# Substitutions in a nanobody against a Limosilactobacillus HTH domain protein

Target, the HTH domain protein: MSEEQLALFNLPTIDQQAVKGETNIERKVLRLLPYGSENPISRSRVADALGVDVRAVSNIIARLTNEGVPIGMDNGYYLISTEEELQRTYTNIRTSGLSMMMRAERLKQNYYNQFKDTKKAVHAD

Starting nanobody, numbered sequentially along the chain: QVQLQESGGGLVQAGGSLRLSCAASGNIDEIFVGGWYRQAPGKERELVAGISYRGSTYYADSVKGRFTISRDNAKNTVYLQMNSLKPEDTAVYYCAVLGLSGDGIPEFGYYWGQGTQVTVSS

Folding the sequences together gives this model.
Amino acid sequence: MSEEQLALFNLPTIDQQAVKGETNIERKVLRLLPYGSENPISRSRVADALGVDVRAVSNIIARLTNEGVPIGMDNGYYLISTEEELQRTYTNIRTSGLSMMMRAERLKQNYYNQFKDTKKAVHAD
Amino acid sequence: QVQLQESGGGLVQAGGSLRLSCAASGNIDEIFVGGWYRQAPGKERELVAGISYRGSTYYADSVKGRFTISRDNAKNTVYLQMNSLKPEDTAVYYCAVLGLSGDGIPEFGYYWGQGTQVTVSS
């Protein structure tokens, strides 16, 4: 049986090893983060310290944020220490998300507008 | 299970000093961020001081110059030295840490102590 077939039977061993590998690189990032936004660590400095490219750093930061680590993102990375830092980071992420949602709606509307009137429910709020 | 044990609270006269300790035990592998919060009756919990893995610190304006946060990574312990205490510092003080569990599947988490009372009499 291949490892993928064993995963179909909900064997947890494979998932545990993947989580441990991701946790090791995540702890290296957490060790680099300063407290507060006065001296953030740049994405390129994190990439250099880990020996990875900057896209990998962005993905690791996103995973840590999804796990609940309060990482600020203003000219680099830092641990959020004030409500102002929290509000800035929250607003930046929310604005990016709203822009993506609006782009998704525009894509949908543009596709249906290219077709004849066989689909009448193309307007969205 | 990660457990945080605060110690060092109590009753002290204004102008005095206390040293709070927060020792993490159980299945903790590593502490990345340590912090002390406080909550006085009828008030919201506030962050008093924080310290990162490499020693970068934060202090609330109300305690700057009087309180000092520190850590001992070998002991998984965070400290708060509180000098020149004022009656306004009276509160329950809570230790909080961002840590990594050392059991089974490693997980990052925020862990909180049960709190220790600090009472500053005039």
């Amino acid at each position: 049986m291949s490892e993928e077939q064993l995963a179909l039977f909900n064997l947890p061993t494979i998932d545990q090893q993947a989580v441990k590998g991701e946790t090791n690189i995540e702890r290296k990032v957490l060790r680099l983060l300063p407290y507060g936004s006065e001296n953030p660590i740049s994405r390129s400095r994190v990439a250099d310290a880990l020996g990875v490219d900057v896209r990998a750093v962005s993905n690791i930061i996103a995973r840590l944020t999804n796990e609940g680590v309060p990482i600020g993102m203003d000219n680099g990375y830092y641990l959020i220490s004030t409500e102002e830092e929290l509000q800035r980071t929250y607003t930046n992420i929310r604005t990016s998300g709203l822009s993506m949602m609006m782009r998704a709606e525009r894509l949908k509307q543009n596709y249906y507008n290219q077709f004849k009137d066989t689909k009448k429910a193309v307007h969205a709020d | 299970q990660v457990q945080l044990q605060e110690s060092g609270g109590g009753l002290v006269q204004a102008g005095g000093s206390l040293r709070l300790s927060c020792a993490a035990s159980g299945n903790i592998d590593e502490i990345f961020v340590g912090g002390w919060y406080r909550q006085a009756p009828g008030k919201e919990r506030e962050l008093v001081a924080g310290i990162s893995y490499r020693g970068s610190t934060y202090y609330a304006d109300s305690v700057k110059g009087r309180f000092t946060i520190s850590r001992d990574n070998a002991k998984n312990t965070v400290y708060l030295q509180m000098n020149s205490l004022k009656p306004e510092d009276t509160a329950v003080y809570y230790c909080a840490v961002l840590g990594l569990s050392g059991d089974g599947i490693p997980e990052f988490g925020y862990y909180w102590g049960q709190g220790t009372q600090v009472t500053v009499s005039s």

All structures and changes in binding described here are computed rather than measured.

## Trial 1: S56T, L100E, Y110E

The starting binder has no reliable pose, so the partners of S56 in CDR2 and of L100 and Y110 in CDR3 are unknown. Predicted binding goes down. The variant cannot be placed reliably either, leaving no contacts to explain the loss.

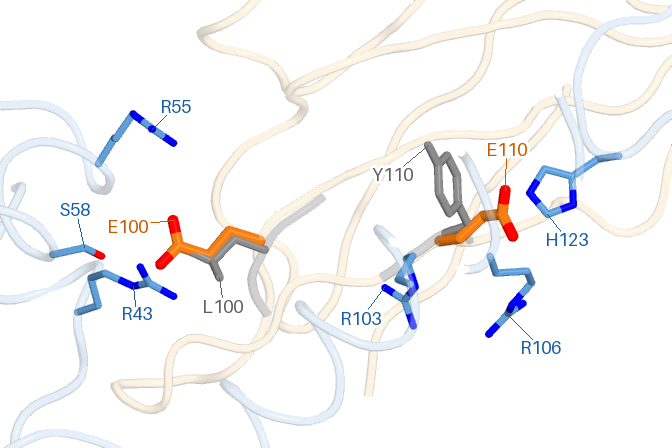
Y110E and L100E near target R43, R55 and R103, with the old binder laid onto the new pose; old side chains are gray, new ones orange and target residues blue. Each close-up shows one of several predicted models, with close polar atoms joined by dashes; the text counts only contacts that most of the models share.

## Trial 2: Y53N, F108I

Two aromatic residues with unknown partners, in CDR2 and CDR3, become smaller. The predicted verdict is an impaired binder. The pose remains uncertain, and the starting design stays the current lead.

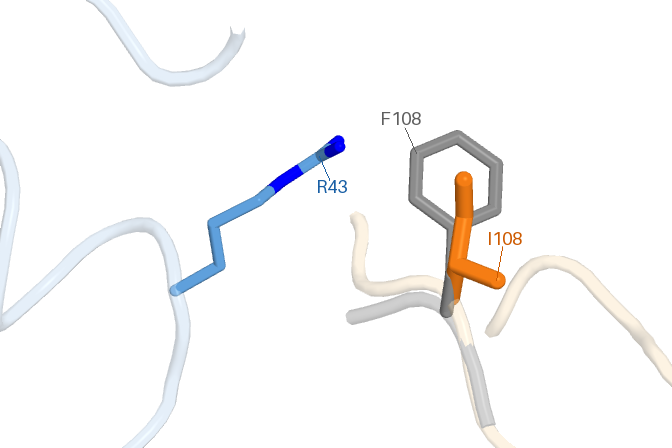
F108I near target R43, with the old binder laid onto the new pose.

## Trial 3: S56W, Y110H

Binder S56 becomes bulky and Y110 more polar, again from an uncertain pose. The pair is likely a setback. No dependable interface emerges to show why.

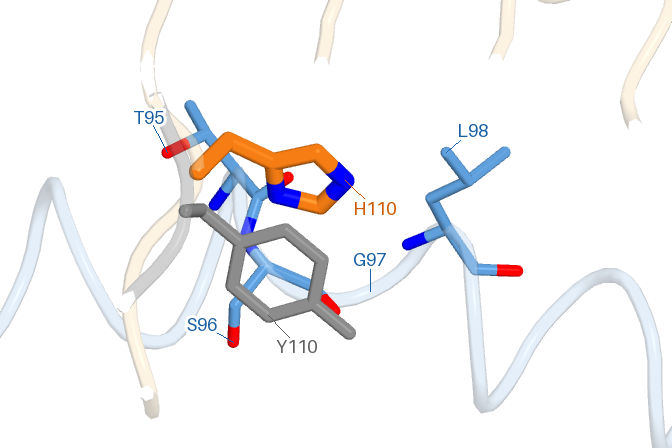
Y110H near target T95 to L98, with the old binder laid onto the new pose.

## Trial 4: Y58N, E107R

Y58 in CDR2 loses its ring, and E107 in CDR3 reverses its charge. Neither has known partners. Predicted binding rises sharply, and this variant becomes the current lead.

A credible pose now appears. Binder N58 grazes target Y35, G36, E38 and S81, while R107 holds no lasting contact. Asparagine may fit where tyrosine was too large, or the charge reversal may help indirectly; the effects cannot be separated.

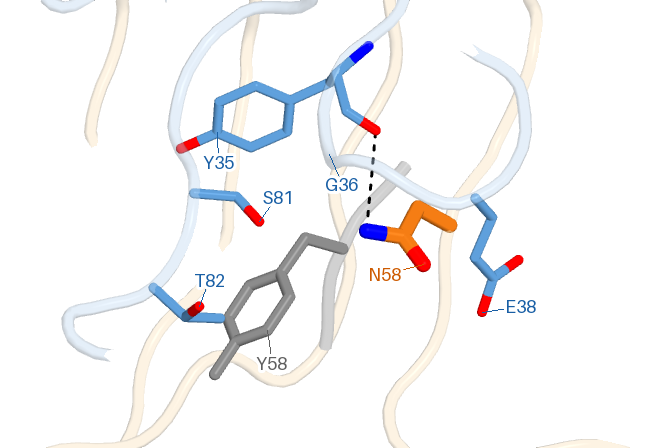
Y58N beside target Y35, G36, E38, S81 and T82.

## Trial 5: F32L, I51L, S52Q

F32 in CDR1 rests against target R27, L30 and R31. In CDR2, I51 brushes target Y35 and S52 meets target P34. The predicted verdict is a greatly impaired binder. The pose becomes unreliable, perhaps because leucine covers less helix than phenylalanine, or because glutamine crowds the target loop.

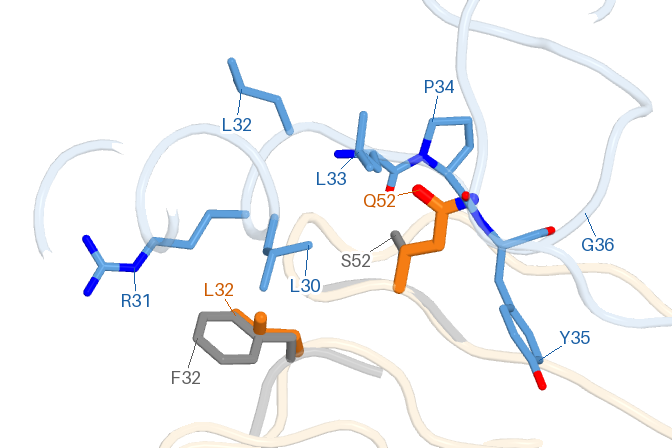
F32L and S52Q laid onto the earlier pose, beside target L30 to G36.

## Trial 6: V33E, G50S, F108L

Binder V33 sits against target Y35 and L79, and G50 lightly contacts Y35. Binder F108 covers target T23, E26, L30, L64 and V69. The set is likely a major setback. No trustworthy pose survives. Placing a charge at the nonpolar V33 site is plausibly costly, as is shrinking F108.

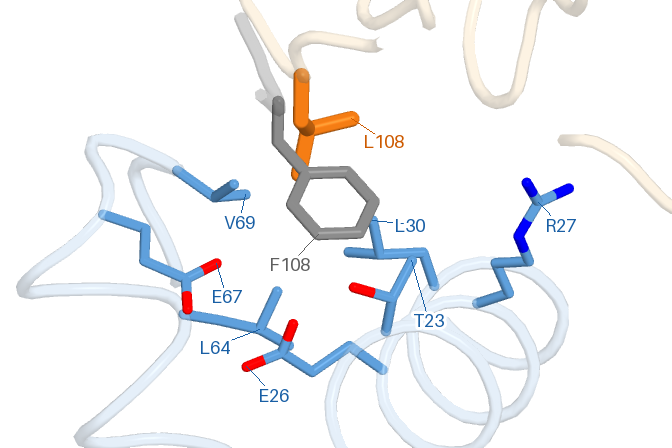
F108L laid onto the earlier pose, near target E26, L30, L64 and V69.

## Trial 7: F108L, Y110Q

Binder F108 occupies the patch around target L30, L64 and V69, and Y110 lies against target P70. Predicted binding falls steeply.

The binder shifts: L108 retains only target L30, and Q110 skims target L8. Binder S56 gains contacts with target P34 and Y35, but framework Y37 loses its hydrogen bonds to target Y35 and S81. The two rings together appear to hold the binder in position.

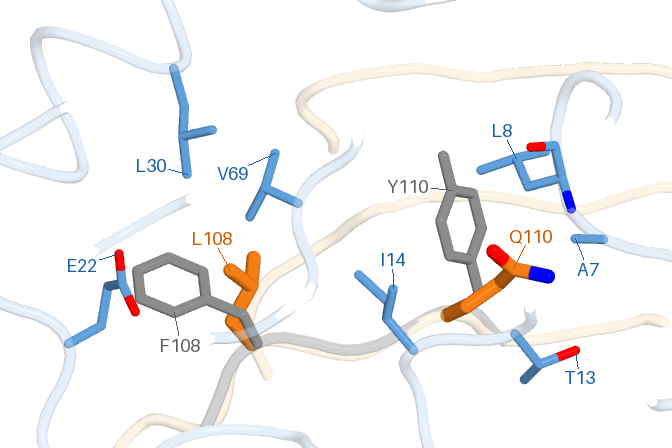
F108L and Y110Q near target L8, L30 and V69, with the old binder laid onto the new pose.

## Trial 8: S52Y, F108Y

Binder S52, against target P34, gains a ring, while F108, near target E26 and L30, gains a hydroxyl. The predicted verdict is a severely impaired binder. The pose is no longer dependable. Both larger residues tried at position 52 accompany this result, suggesting limited room there, although neither is tested alone.

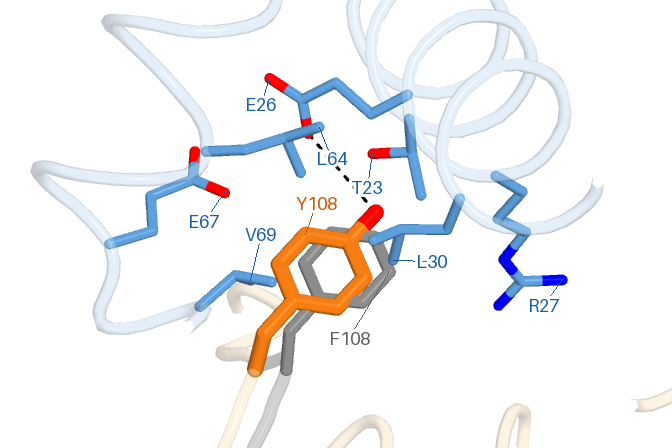
F108Y beside target E26, L30, L64 and E67.

## Trial 9: Y53K, S56F

Binder Y53 leans on target R31, and S56 grazes target P34. The pair is likely a large setback. The variant has no convincing placement. Lysine may be repelled by target R31, and phenylalanine may crowd P34.

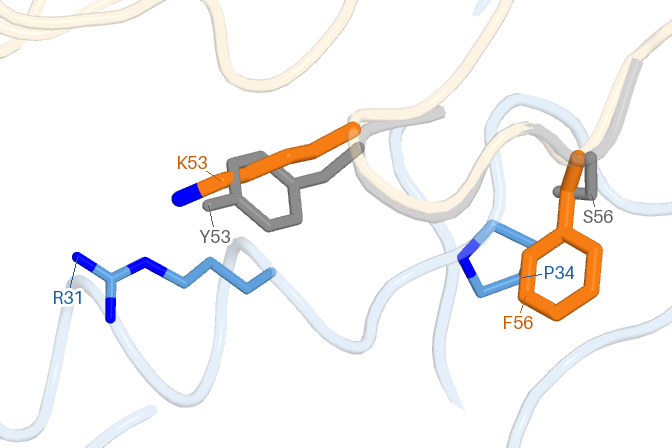
S56F and Y53K laid onto the earlier pose, near target R31 and P34.

## Trial 10: I31V, N58V, L98F

I31 in CDR1 has no stable partner, N58 skims the target loop around Y35, and L98 in CDR3 contacts target L30, V69 and L79. Predicted binding declines.

Binder V31 remains free and V58 settles against target Y35, but the pose moves. Binder F98 misses target L79, and framework L47 leaves target T82. The larger ring may fit this nonpolar site less well than leucine.

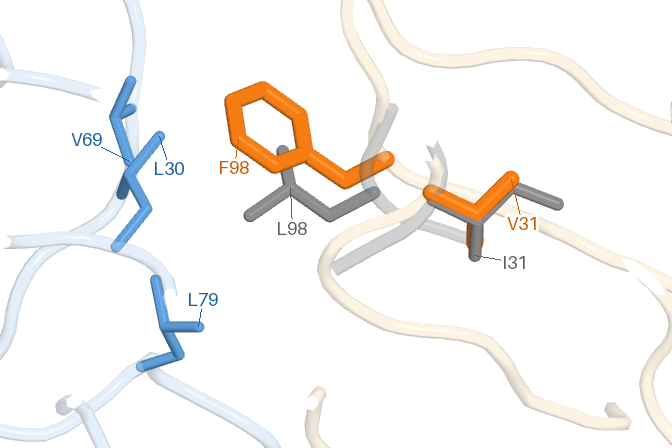
L98F and I31V, with target L30, V69 and L79.

## Trial 11: F32L, L100P

Binder F32 spans target R27, L30 and R31, while L100 touches target T23 and R27. The predicted verdict is a weaker binder.

Binder L32 reaches only target L30, P100 reaches only R27, and binder L98 loses target L30 and V69. Binder R107 gains a salt bridge to target E26 but also approaches the like-charged target R63. The new bridge apparently cannot offset the lost packing.

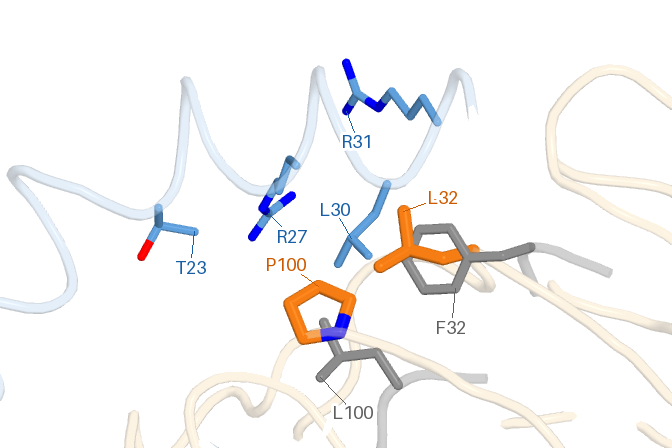
F32L and L100P beside target T23, R27, L30 and R31.

## Trial 12: Y53H, L100Q, F108P

Binder Y53 contacts target R31, L100 contacts T23 and R27, and F108 covers the patch around L30 and L64. The combination is likely a step backward.

Binder H53 keeps target R31, but Q100 keeps only R27 and P108 only L30 and V69. Binder L98 again loses contacts. Reduced coverage of the target helices probably contributes.

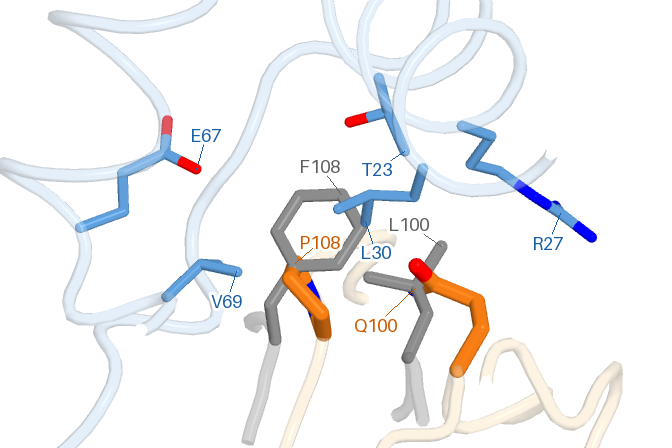
F108P and L100Q near target T23, R27, L30 and V69, with the old binder laid onto the new pose.

## Trial 13: F32L, L100H, Y110S

Binder F32 and L100 lie along the target helix bearing R27, and Y110 meets target P70. Predicted binding drops heavily. The pose becomes uncertain, plausibly because several hydrophobic contacts are disturbed at once.

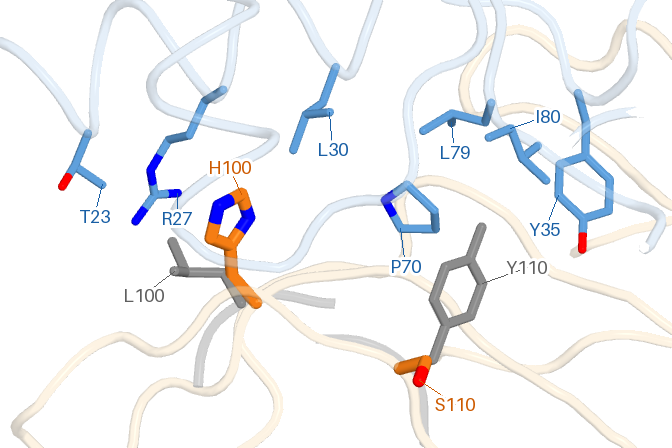
Y110S and L100H laid onto the earlier pose, near target T23, R27, Y35 and P70.

## Trial 14: Y53T, N58Q, F108D

Binder Y53 rests on target R31, N58 borders target Y35, and F108 lies among target E26, L30, L64 and V69. The predicted verdict is a much poorer binder. No reliable pose remains. Aspartate is a likely contributor, since it would put negative charge on a hydrophobic patch beside target E26.

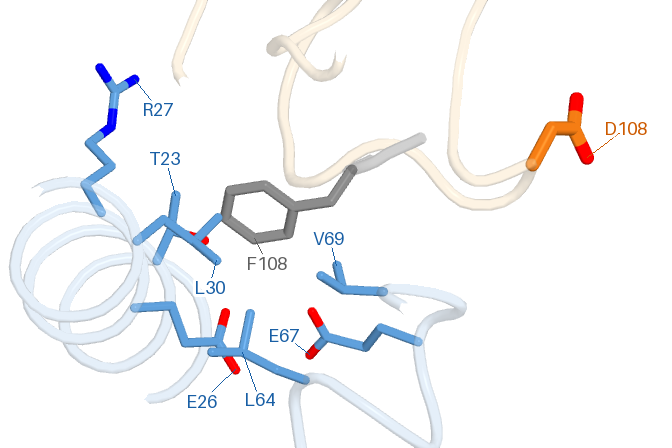
F108D laid onto the earlier pose, near target E26, L30, L64 and E67.

## Trial 15: D29E, G102S, F108Y

D29 in CDR1 forms a salt bridge with target R27, G102 in CDR3 has no steady partner, and F108 covers the patch beside target E26. The set is likely an improvement, and it becomes the current lead.

Binder E29 preserves the bridge and S102 stays free. Binder Y108 keeps the hydrophobic contacts, trades target T23 for E67 and hydrogen-bonds to E26, although binder L98 loses target L30. Tyrosine seems suited to a nonpolar patch with an acidic rim. That points toward S52Y as the difficulty in trial 8, though F108Y is never isolated.

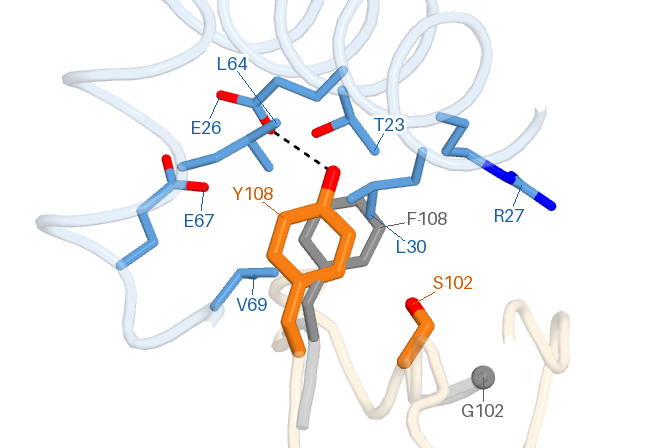
F108Y and G102S, with target E26, L30, L64, E67 and V69.

## Trial 16: D103G, I105T

Neither D103 nor I105, both in CDR3, touches the target consistently. Predicted binding stays about the same, and the current lead is retained. The new residues also lack partners, and binder P106 loses target T23 at little apparent cost.

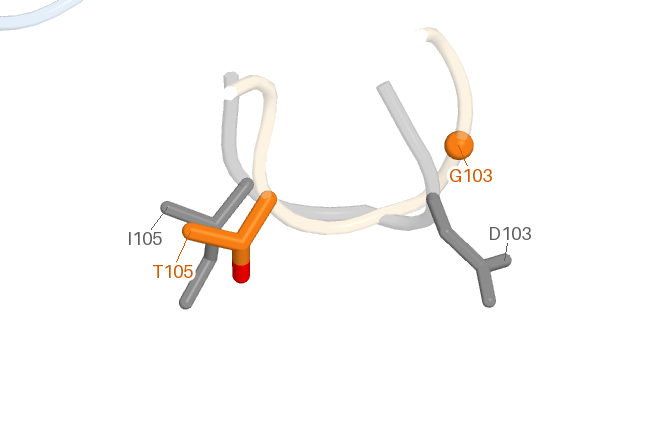
I105T and D103G, with no target residue close enough to draw.

## Trial 17: R54N, G104A, I105T

R54 in CDR2 lies against target R31 and L32, while G104 and I105 have no stable partners. The predicted verdict is an improved binder, which becomes the current lead.

None of the new residues holds a contact. However, binder S52 and N58 now hydrogen-bond to the backbone of target Y35, while S52 leaves target P34 and binder P106 leaves target T23. Removing a positive charge beside target R31 may let CDR2 settle, though the CDR3 substitutions could contribute.

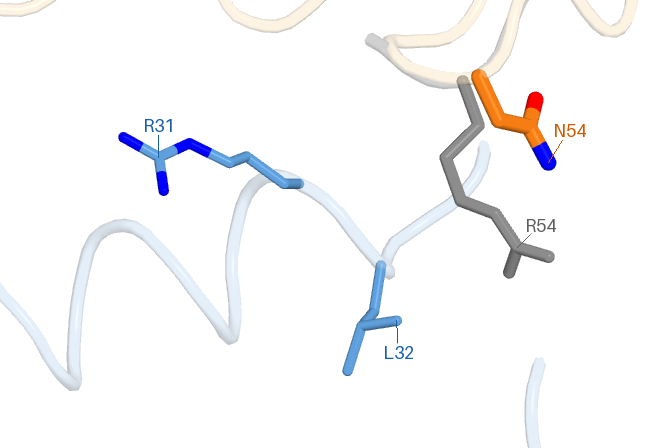
R54N near target R31 and L32.

## Trial 18: F32I, Y53W, Y110R

Binder F32 spans target R27, L30 and R31, and Y53 contacts R31. Binder Y110 now touches target Y35 and P70 and hydrogen-bonds to the I80 backbone. The combination is likely a major setback.

The pose shifts. Binder W53 spreads across the helix, but I32 keeps only target L30 and R110 has no partner. Binder N58 and R107 gain hydrogen bonds, while S52 loses its own and E29 and E30 stop packing against target R27. These gains apparently cannot replace the aromatic anchors at positions 32 and 110.

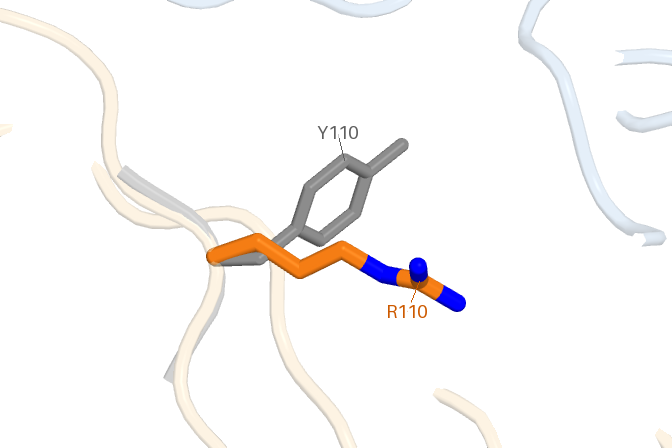
Y110R, with the old binder laid onto the new pose and no target residue close enough to draw.

## What the predictions favor

The best design comes from trial 17 and carries D29E, R54N, Y58N, G102S, G104A, I105T, E107R and F108Y. It is predicted to bind far better than the start, with moderate confidence in the interface.

Final nanobody: QVQLQESGGGLVQAGGSLRLSCAASGNIEEIFVGGWYRQAPGKERELVAGISYNGSTNYADSVKGRFTISRDNAKNTVYLQMNSLKPEDTAVYYCAVLGLSSDATPRYGYYWGQGTQVTVSS

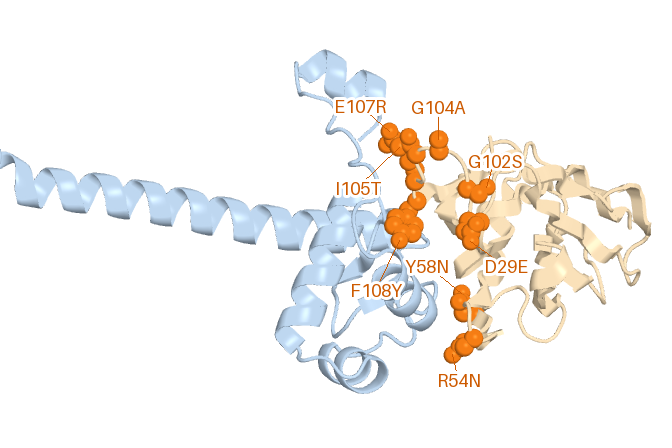
The final complex, with the target pale blue, the binder pale orange and side chains that differ from the start as orange spheres.

Along the target helix bearing R27, L30 and R31, the predictions favor acidic residues beside hydrophobic ones. Binder E29 and E30 supply salt bridges, while F32, Y53 and L100 cover the helix. The neighboring patch of target L30, L64 and V69 suits an aromatic ring at binder position 108, where tyrosine can also bond to target E26.

Around target Y35 and L79, the favored arrangement uses compact nonpolar residues at binder V33 and L98, and small polar ones at S52 and N58 that reach the Y35 backbone. Binder Y110 and framework Y37 add hydrogen bonds to the backbone of target I80 and S81, and framework L47 meets target T82.

The predictions discourage losing the rings at binder positions 32, 53, 108 and 110, enlarging position 52, charging the nonpolar contacts, or placing positive charge beside target R31. Positions 102 to 105 appear more tolerant. Because every trial combines substitutions, these preferences remain inferences about individual residues.